# Shaping a minibinder against a LytTr domain

The exposed edge of a β-sheet poses a particular chemical problem. Its backbone offers hydrogen bonds to any strand that lies alongside, but water already satisfies those groups, so a binder must also fit the surrounding side chains. Here the edge belongs to a LytTr DNA-binding domain-containing protein from Actinomycetes, and the binder is a 68-residue miniprotein. All structures and binding effects described here come from computation rather than experiment.

Target sequence: MTRFVQRSEVRHVEACGDYVRLHLASGSCLLRAPLSSLEEQWQDAGFVRVHRRYLVATGHIEELLADSGRLSVRVAGTVLPVSRRSSRRLRELMLPASGLPRGGRAAHG

Starting binder: METKEEYYLRIAKEIKEAYKTGDKELFEKKKKEFGFIFYPDKKDGEKVYYVIIFAYPSLLIAIIKDDQ

Co-folded model of the target and the binder:
């Protein structure tokens, strides 16, 4: 079996034991690989590790959600948790420097 | 004329053959050149080889049979 997956179709990657699940526009695909290998190979391709279990394509991030100091990211309609270790890097990556820290329920304009 | 998918499938088969013949130098050379993940395995009692090539801007995922 052979599949040729466009990287631009990958919305996020989820660790599933010895496998990772690629979440695509067209569905999902399991492959036997450590998440860290995809993180390394795609580090200059707009993928960011947001959680020990999630690698996210920044081009598919719809919004960052902050609630009570917890950061989450909405990716193609799916909300994923952001680890505290990843939060600062993700904010710096996605948000230009501004004077106002984000808190509370940002999803309600 | 060889398509991009055909090209990378050919590379995947070359990686598998380097593994099967024990040609470690060729295997590592290809790993540096292409960037890939490789797993030998069995499926329904038959040898198979998972080859994942980071083929910018795409990803080739191939499961190659032993006789390919």
């Amino acid at each position: 079996m052979t599949r040729f997956v466009q990287r631009s179709e990958v919305r996020h990657v989820e660790a599933c034991g010895d496998y990772v699940r690629l979440h695509l526009a067209s569905g999902s695909c399991l492959l036997r690989a450590p998440l860290s290998s995809l993180e390394e190979q795609w580090q200059d391709a707009g993928f960011v590790r947001v959680h020990r279990r999630y690698l996210v394509a920044t081009g598919h991030i719809e919004e960052l959600l902050a609630d009570s100091g917890r950061l989450s990211v909405r990716v193609a309609g799916t909300v994923l948790p952001v680890s505290r270790r990843s939060s600062r890097r993700l904010r710096e990556l996605m948000l230009p420097a501004s004077g106002l820290p984000r808190g509370g329920r940002a999803a309600h304009g | 004329m060889e398509t991009k998918e055909e090209y990378y499938l050919r590379i995947a088969k070359e990686i598998k053959e380097a593994y099967k013949t024990g040609d470690k130098e060729l295997f590592e050379k290809k790993k540096k050149e292409f960037g890939f993940i490789f797993y030998p395995d069995k499926k329904d009692g038959e040898k198979v080889y998972y080859v994942i090539i980071f083929a910018y801007p795409s990803l080739l995922i191939a499961i190659i049979k032993d006789d390919q």

In the starting model, the binder's third strand and the loop before it pair with the target backbone at M1, R3, V5 and R7. The binder's first helix lies against target F4, while its first and second strands reach target residues between L31 and W42. Each variant carries one binder mutation and is compared with the parent, the best design up to that point.

## 1. S58D

Binder S58, in the third strand, lies against target F4 and Q6 and hydrogen-bonds to Q6. With aspartate here, the variant scores about level with the parent, which is retained. D58 still touches F4 and Q6 but bonds to the target's R7 backbone instead, while binder Y56 and P57 lose their contacts with R7 and binder F54 leaves target W42. The new bond may offset these losses.

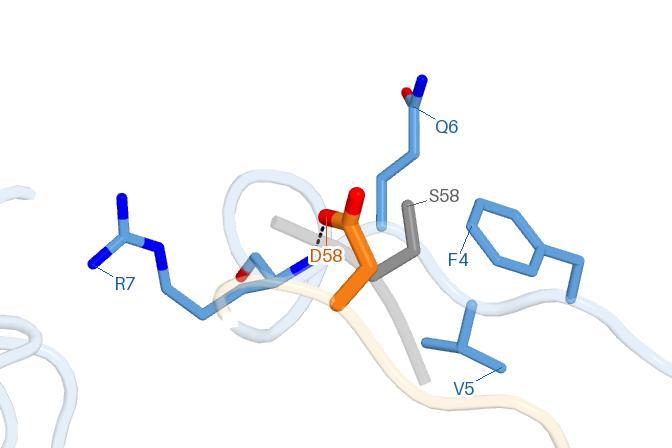
S58D is shown with the old side chain in gray, the new one in orange, and target F4, V5, Q6 and R7 in blue. These views use one predicted model apiece and draw its polar contacts as dashes; the text counts only contacts that most of the models share.

## 2. F54Y

In the second strand, binder F54 nestles against target L38, Q41 and W42. Mutation to tyrosine brings a predicted loss, and the complex cannot be modelled reliably. The added hydroxyl may be costly to bury in this largely nonpolar patch.

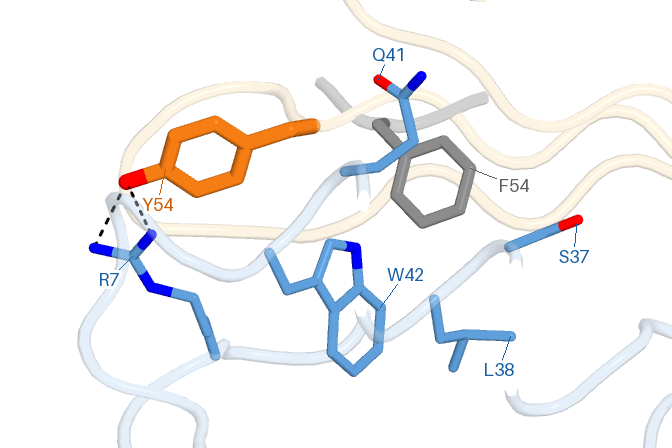
F54Y is shown beside target S37, L38, Q41 and W42.

## 3. E5W

Binder E5, in the first helix, rests against target F4. The tryptophan variant is predicted to bind worse and has no well-defined placement. Although another ring could in principle stack on F4, the indole may be too bulky for this spot.

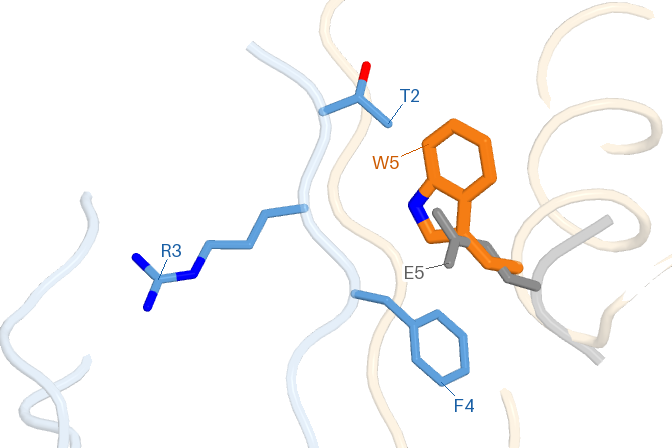
E5W appears with target T2, R3 and F4.

## 4. L59Y

Binder L59, in the third strand, pairs with the backbone of target V5 and sets its side chain against target W42. Tyrosine here scores below the parent. No dependable structure emerges, but a rigid ring with a polar tip probably fits the space poorly.

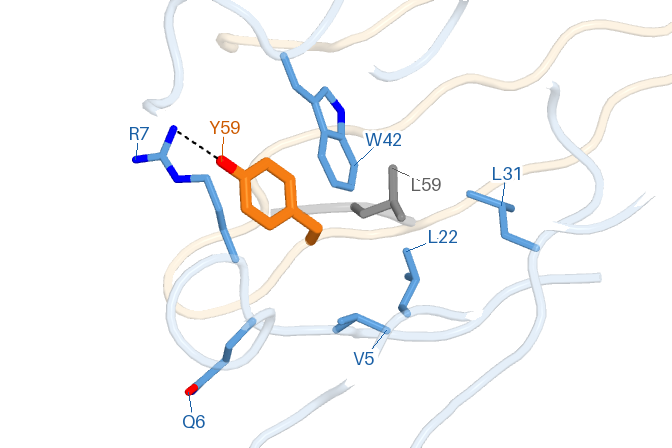
L59Y is drawn among target V5, L22, L31 and W42.

## 5. L59G

Glycine at the same binder position removes the side chain that meets target W42. The result is a predicted loss, with an uncertain binding geometry. Glycine can still form backbone hydrogen bonds, so lost packing and a more flexible strand are the likely causes.

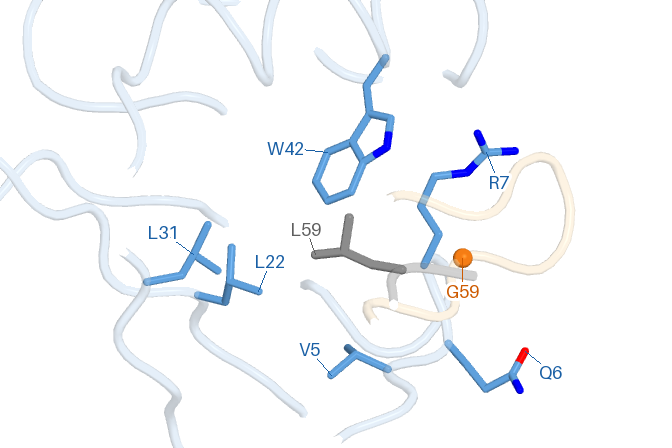
L59G is laid onto the parent's pose, near target V5, L22, L31 and W42.

## 6. I61E

Farther along the third strand, binder I61 pairs with the backbone of target R3. The glutamate variant is predicted to bind worse, and its position on the target is unresolved. Strand side chains alternate in direction, so residue 61 shares a face with binder L59, where a carboxylate would probably lose water without adequate compensation.

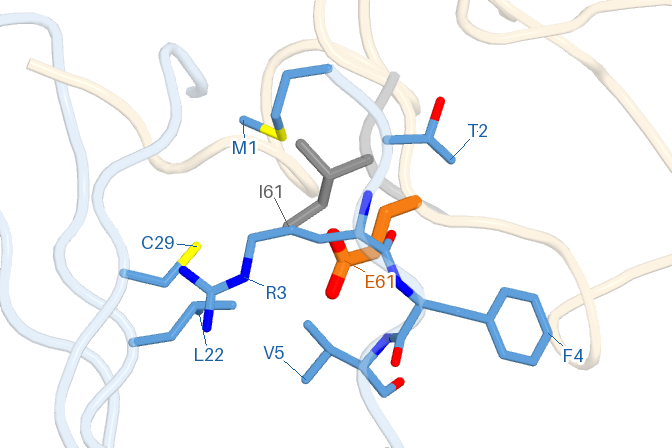
I61E is superimposed on the parent's pose, with target M1, R3, V5, L22 and C29.

## 7. I52V

Binder I52, in the second strand, touches target L31. Valine, which is also β-branched but one carbon smaller, gives a large predicted gain, and this variant becomes the parent. V52 still touches L31, and the only other contact change is that binder L60 leaves target T2. The contacts do not explain the gain, though the smaller side chain may relieve crowding.

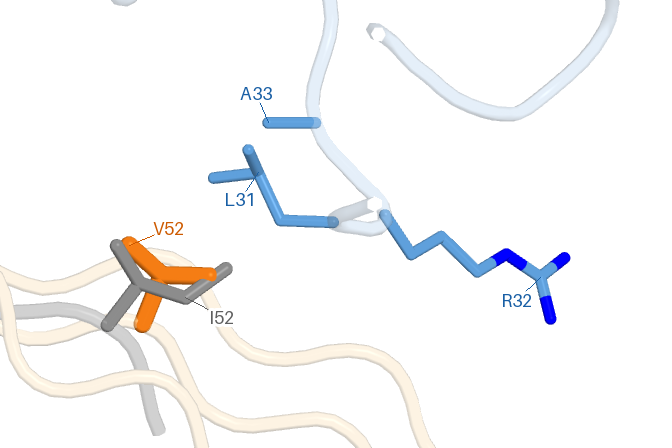
I52V is shown next to target L31, R32 and A33.

## 8. I61E

In the parent carrying V52, binder I61 touches target L31 as well as pairing with target R3. Glutamate scores far below this parent and again yields no trustworthy complex. A loss in both backgrounds supports the inference that this position is unsuited to a negative charge.

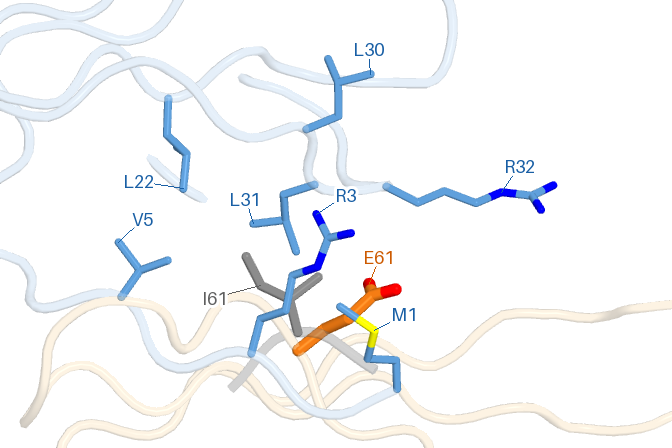
I61E appears among target M1, R3, V5, L31 and R32.

## 9. S58D

Binder S58 still contacts target F4 and Q6 in the V52 parent. This time aspartate is predicted to bind far worse. D58 again trades the hydrogen bond to Q6 for one to the target's R7 backbone. Binder P57 gains contact with R7, but binder Y8, Y56 and I63 lose target F4, R7 and M1, respectively. These scattered changes suggest a shift of the whole binder, which this parent may tolerate less well than the starting design does.

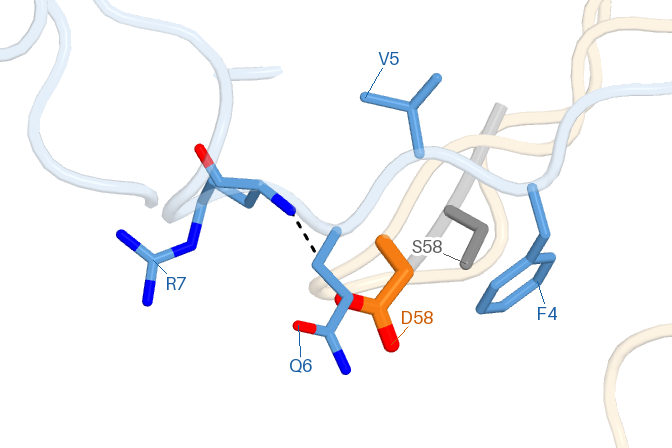
S58D is drawn beside target F4, V5, Q6 and R7.

## 10. L60A

Binder L60 lies on the opposite face of the third strand from L59, against target F4. Shortening it to alanine causes a large predicted loss. A60 still reaches F4 and binder Y39 gains a hydrogen bond to target R32, but binder E5 and I63 part from target F4 and M1, respectively. Leucine's bulk may keep the neighboring helix and strand seated.

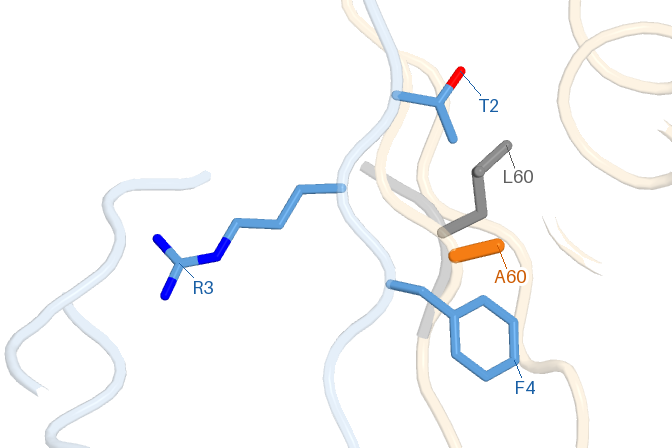
L60A is shown with target T2, R3 and F4.

## 11. V52W

Tryptophan replaces binder V52, which sits against target L31. The variant scores far below the parent and cannot be placed with confidence. With valine ahead of both isoleucine and tryptophan, limited room is the simplest interpretation.

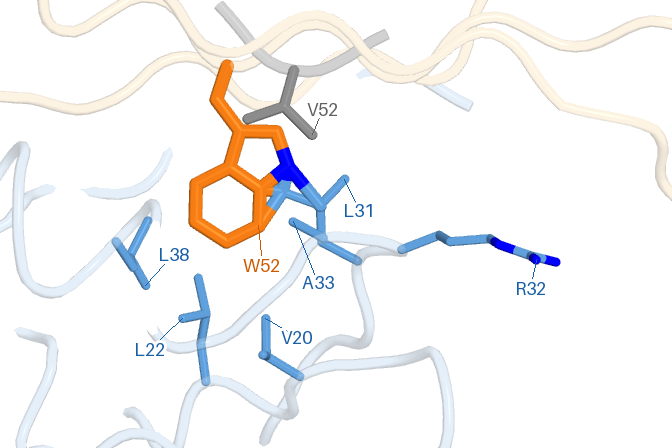
V52W is drawn among target V20, L22, L31, A33 and L38.

## 12. L59G

In the V52 parent, binder L59 keeps its backbone bond to target V5 and its contact with target W42. Glycine produces a large predicted loss and leaves the binding mode undetermined. Together with the tyrosine result, this suggests a need for a medium-sized nonpolar side chain.

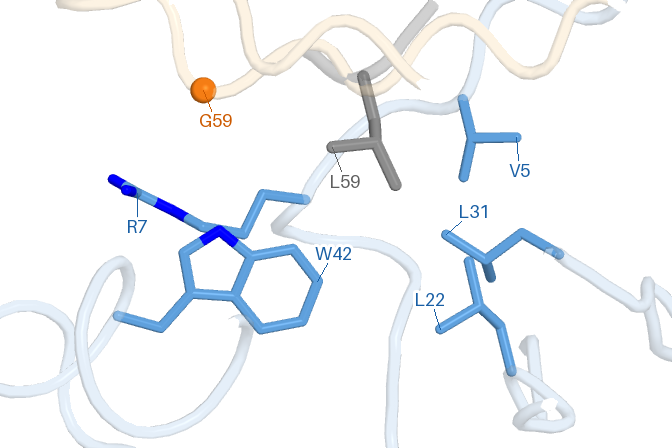
L59G is overlaid on the parent's pose, beside target V5, L22, L31 and W42.

## 13. I61Y

Tyrosine replaces binder I61, the partner of target R3 and L31. This variant is predicted to bind better and becomes the parent. Y61 preserves the backbone pairing and the L31 contact, adds packing against target M1, and hydrogen-bonds to the backbone of target R32. Binder L60 also regains target T2. Tyrosine probably suits this site better than glutamate because its ring covers nonpolar surface while its uncharged hydroxyl finds a partner.

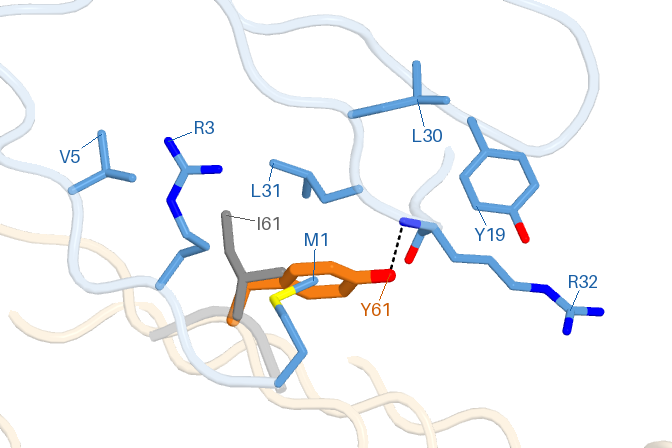
I61Y appears with target M1, R3, L31 and R32.

## 14. G35S

Binder G35 lies in a loop and only grazes target Q41. Serine makes essentially no predicted difference and is not carried forward. S35 is just as marginal a contact, which may explain the tolerance, although binder F54 loses touch with target W42.

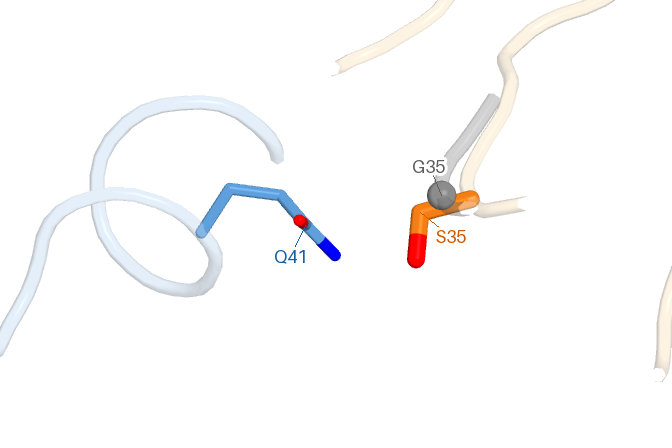
G35S is shown near target Q41.

## 15. Y61M

Binder Y61 lies against target M1 and L31 and bonds to the backbones of target R3 and R32. With methionine here, the variant is predicted to bind far worse. M61 keeps the R3 pairing and L31 contact but lacks the M1 packing and R32 bond. Nonpolar character alone thus seems unable to match tyrosine, though the contributions of ring and hydroxyl cannot be separated.

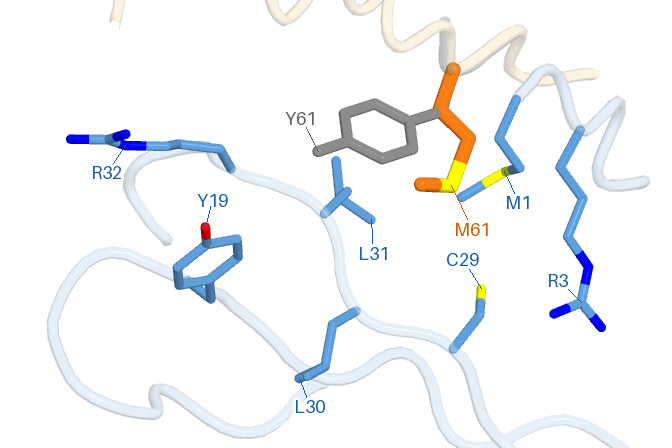
Y61M is drawn with target M1, R3, L31 and R32.

## 16. L60E

Binder L60 covers target T2 and F4 in the current parent. Glutamate brings a large predicted loss, with no reliable model of the complex. As with alanine, reduced nonpolar cover for F4 is a plausible cause, here compounded by a charge.

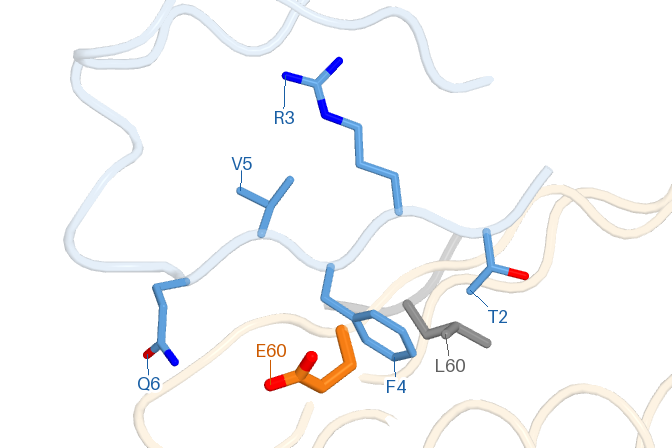
L60E appears alongside target T2, R3, F4, V5 and Q6.

## 17. Y56E

Binder Y56, in the loop before the third strand, leans on target R7. The glutamate variant scores above the parent and replaces it. E56 forms a salt bridge with R7 and hydrogen bonds to target Q41 and W42, while binder F54 and S58 give up packing against target W42 and Q6, respectively. The carboxylate probably pays its way because a positive charge and hydrogen-bond donors surround it.

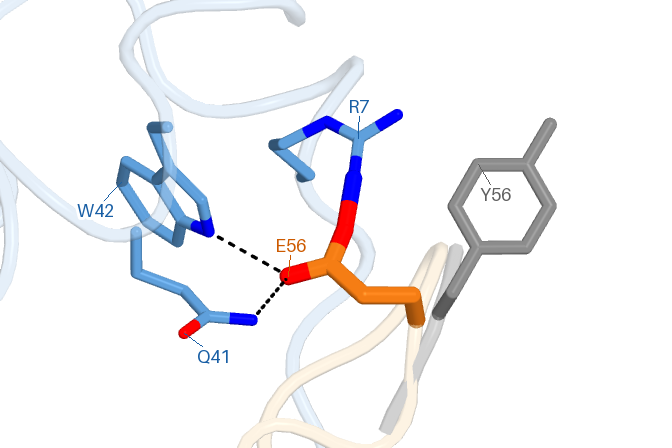
Y56E is shown with target R7, Q41 and W42.

## The resulting design

The best design of the series combines I52V, I61Y and Y56E. It is predicted to bind far better than the starting binder, and its interface is modelled with confidence.

Final binder: METKEEYYLRIAKEIKEAYKTGDKELFEKKKKEFGFIFYPDKKDGEKVYYVVIFAEPSLLYAIIKDDQ

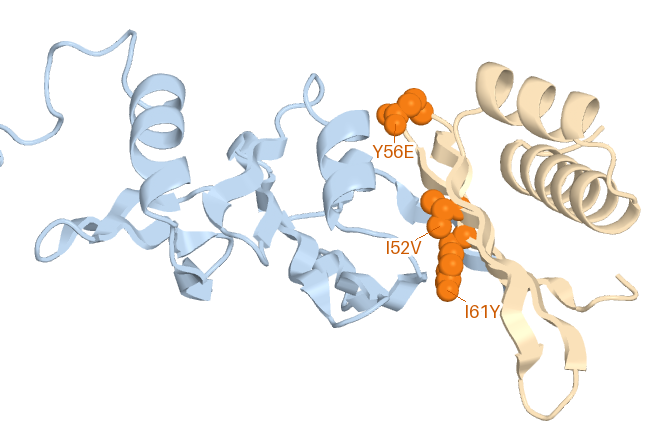
The whole final complex is shown with the target in pale blue, the binder in pale orange, and side chains that differ from the start as orange spheres.

## What this target wants from a binder

The predictions favor a strand paired with the target backbone from M1 to R7, supported by closely fitting side chains. On that binder strand, they prefer leucine at 59 against target W42, leucine at 60 over target T2 and F4, and tyrosine at 61 to reach target M1, L31 and the R32 backbone. Nearby, they favor a compact valine at binder 52 against target L31, phenylalanine at 54 against target L38, and glutamate at 56 facing target R7, Q41 and W42. The final model also retains a salt bridge from binder D41 to target R32, which no variant tests.

The predictions disfavor tryptophan at binder 5 or 52, tyrosine at 54 or 59, methionine in place of Y61, and trimming of 59 or 60. Negative charge depends on its setting: it is favored at binder 56, where partners await it, but disfavored at 60 and 61, and at best neutral at 58.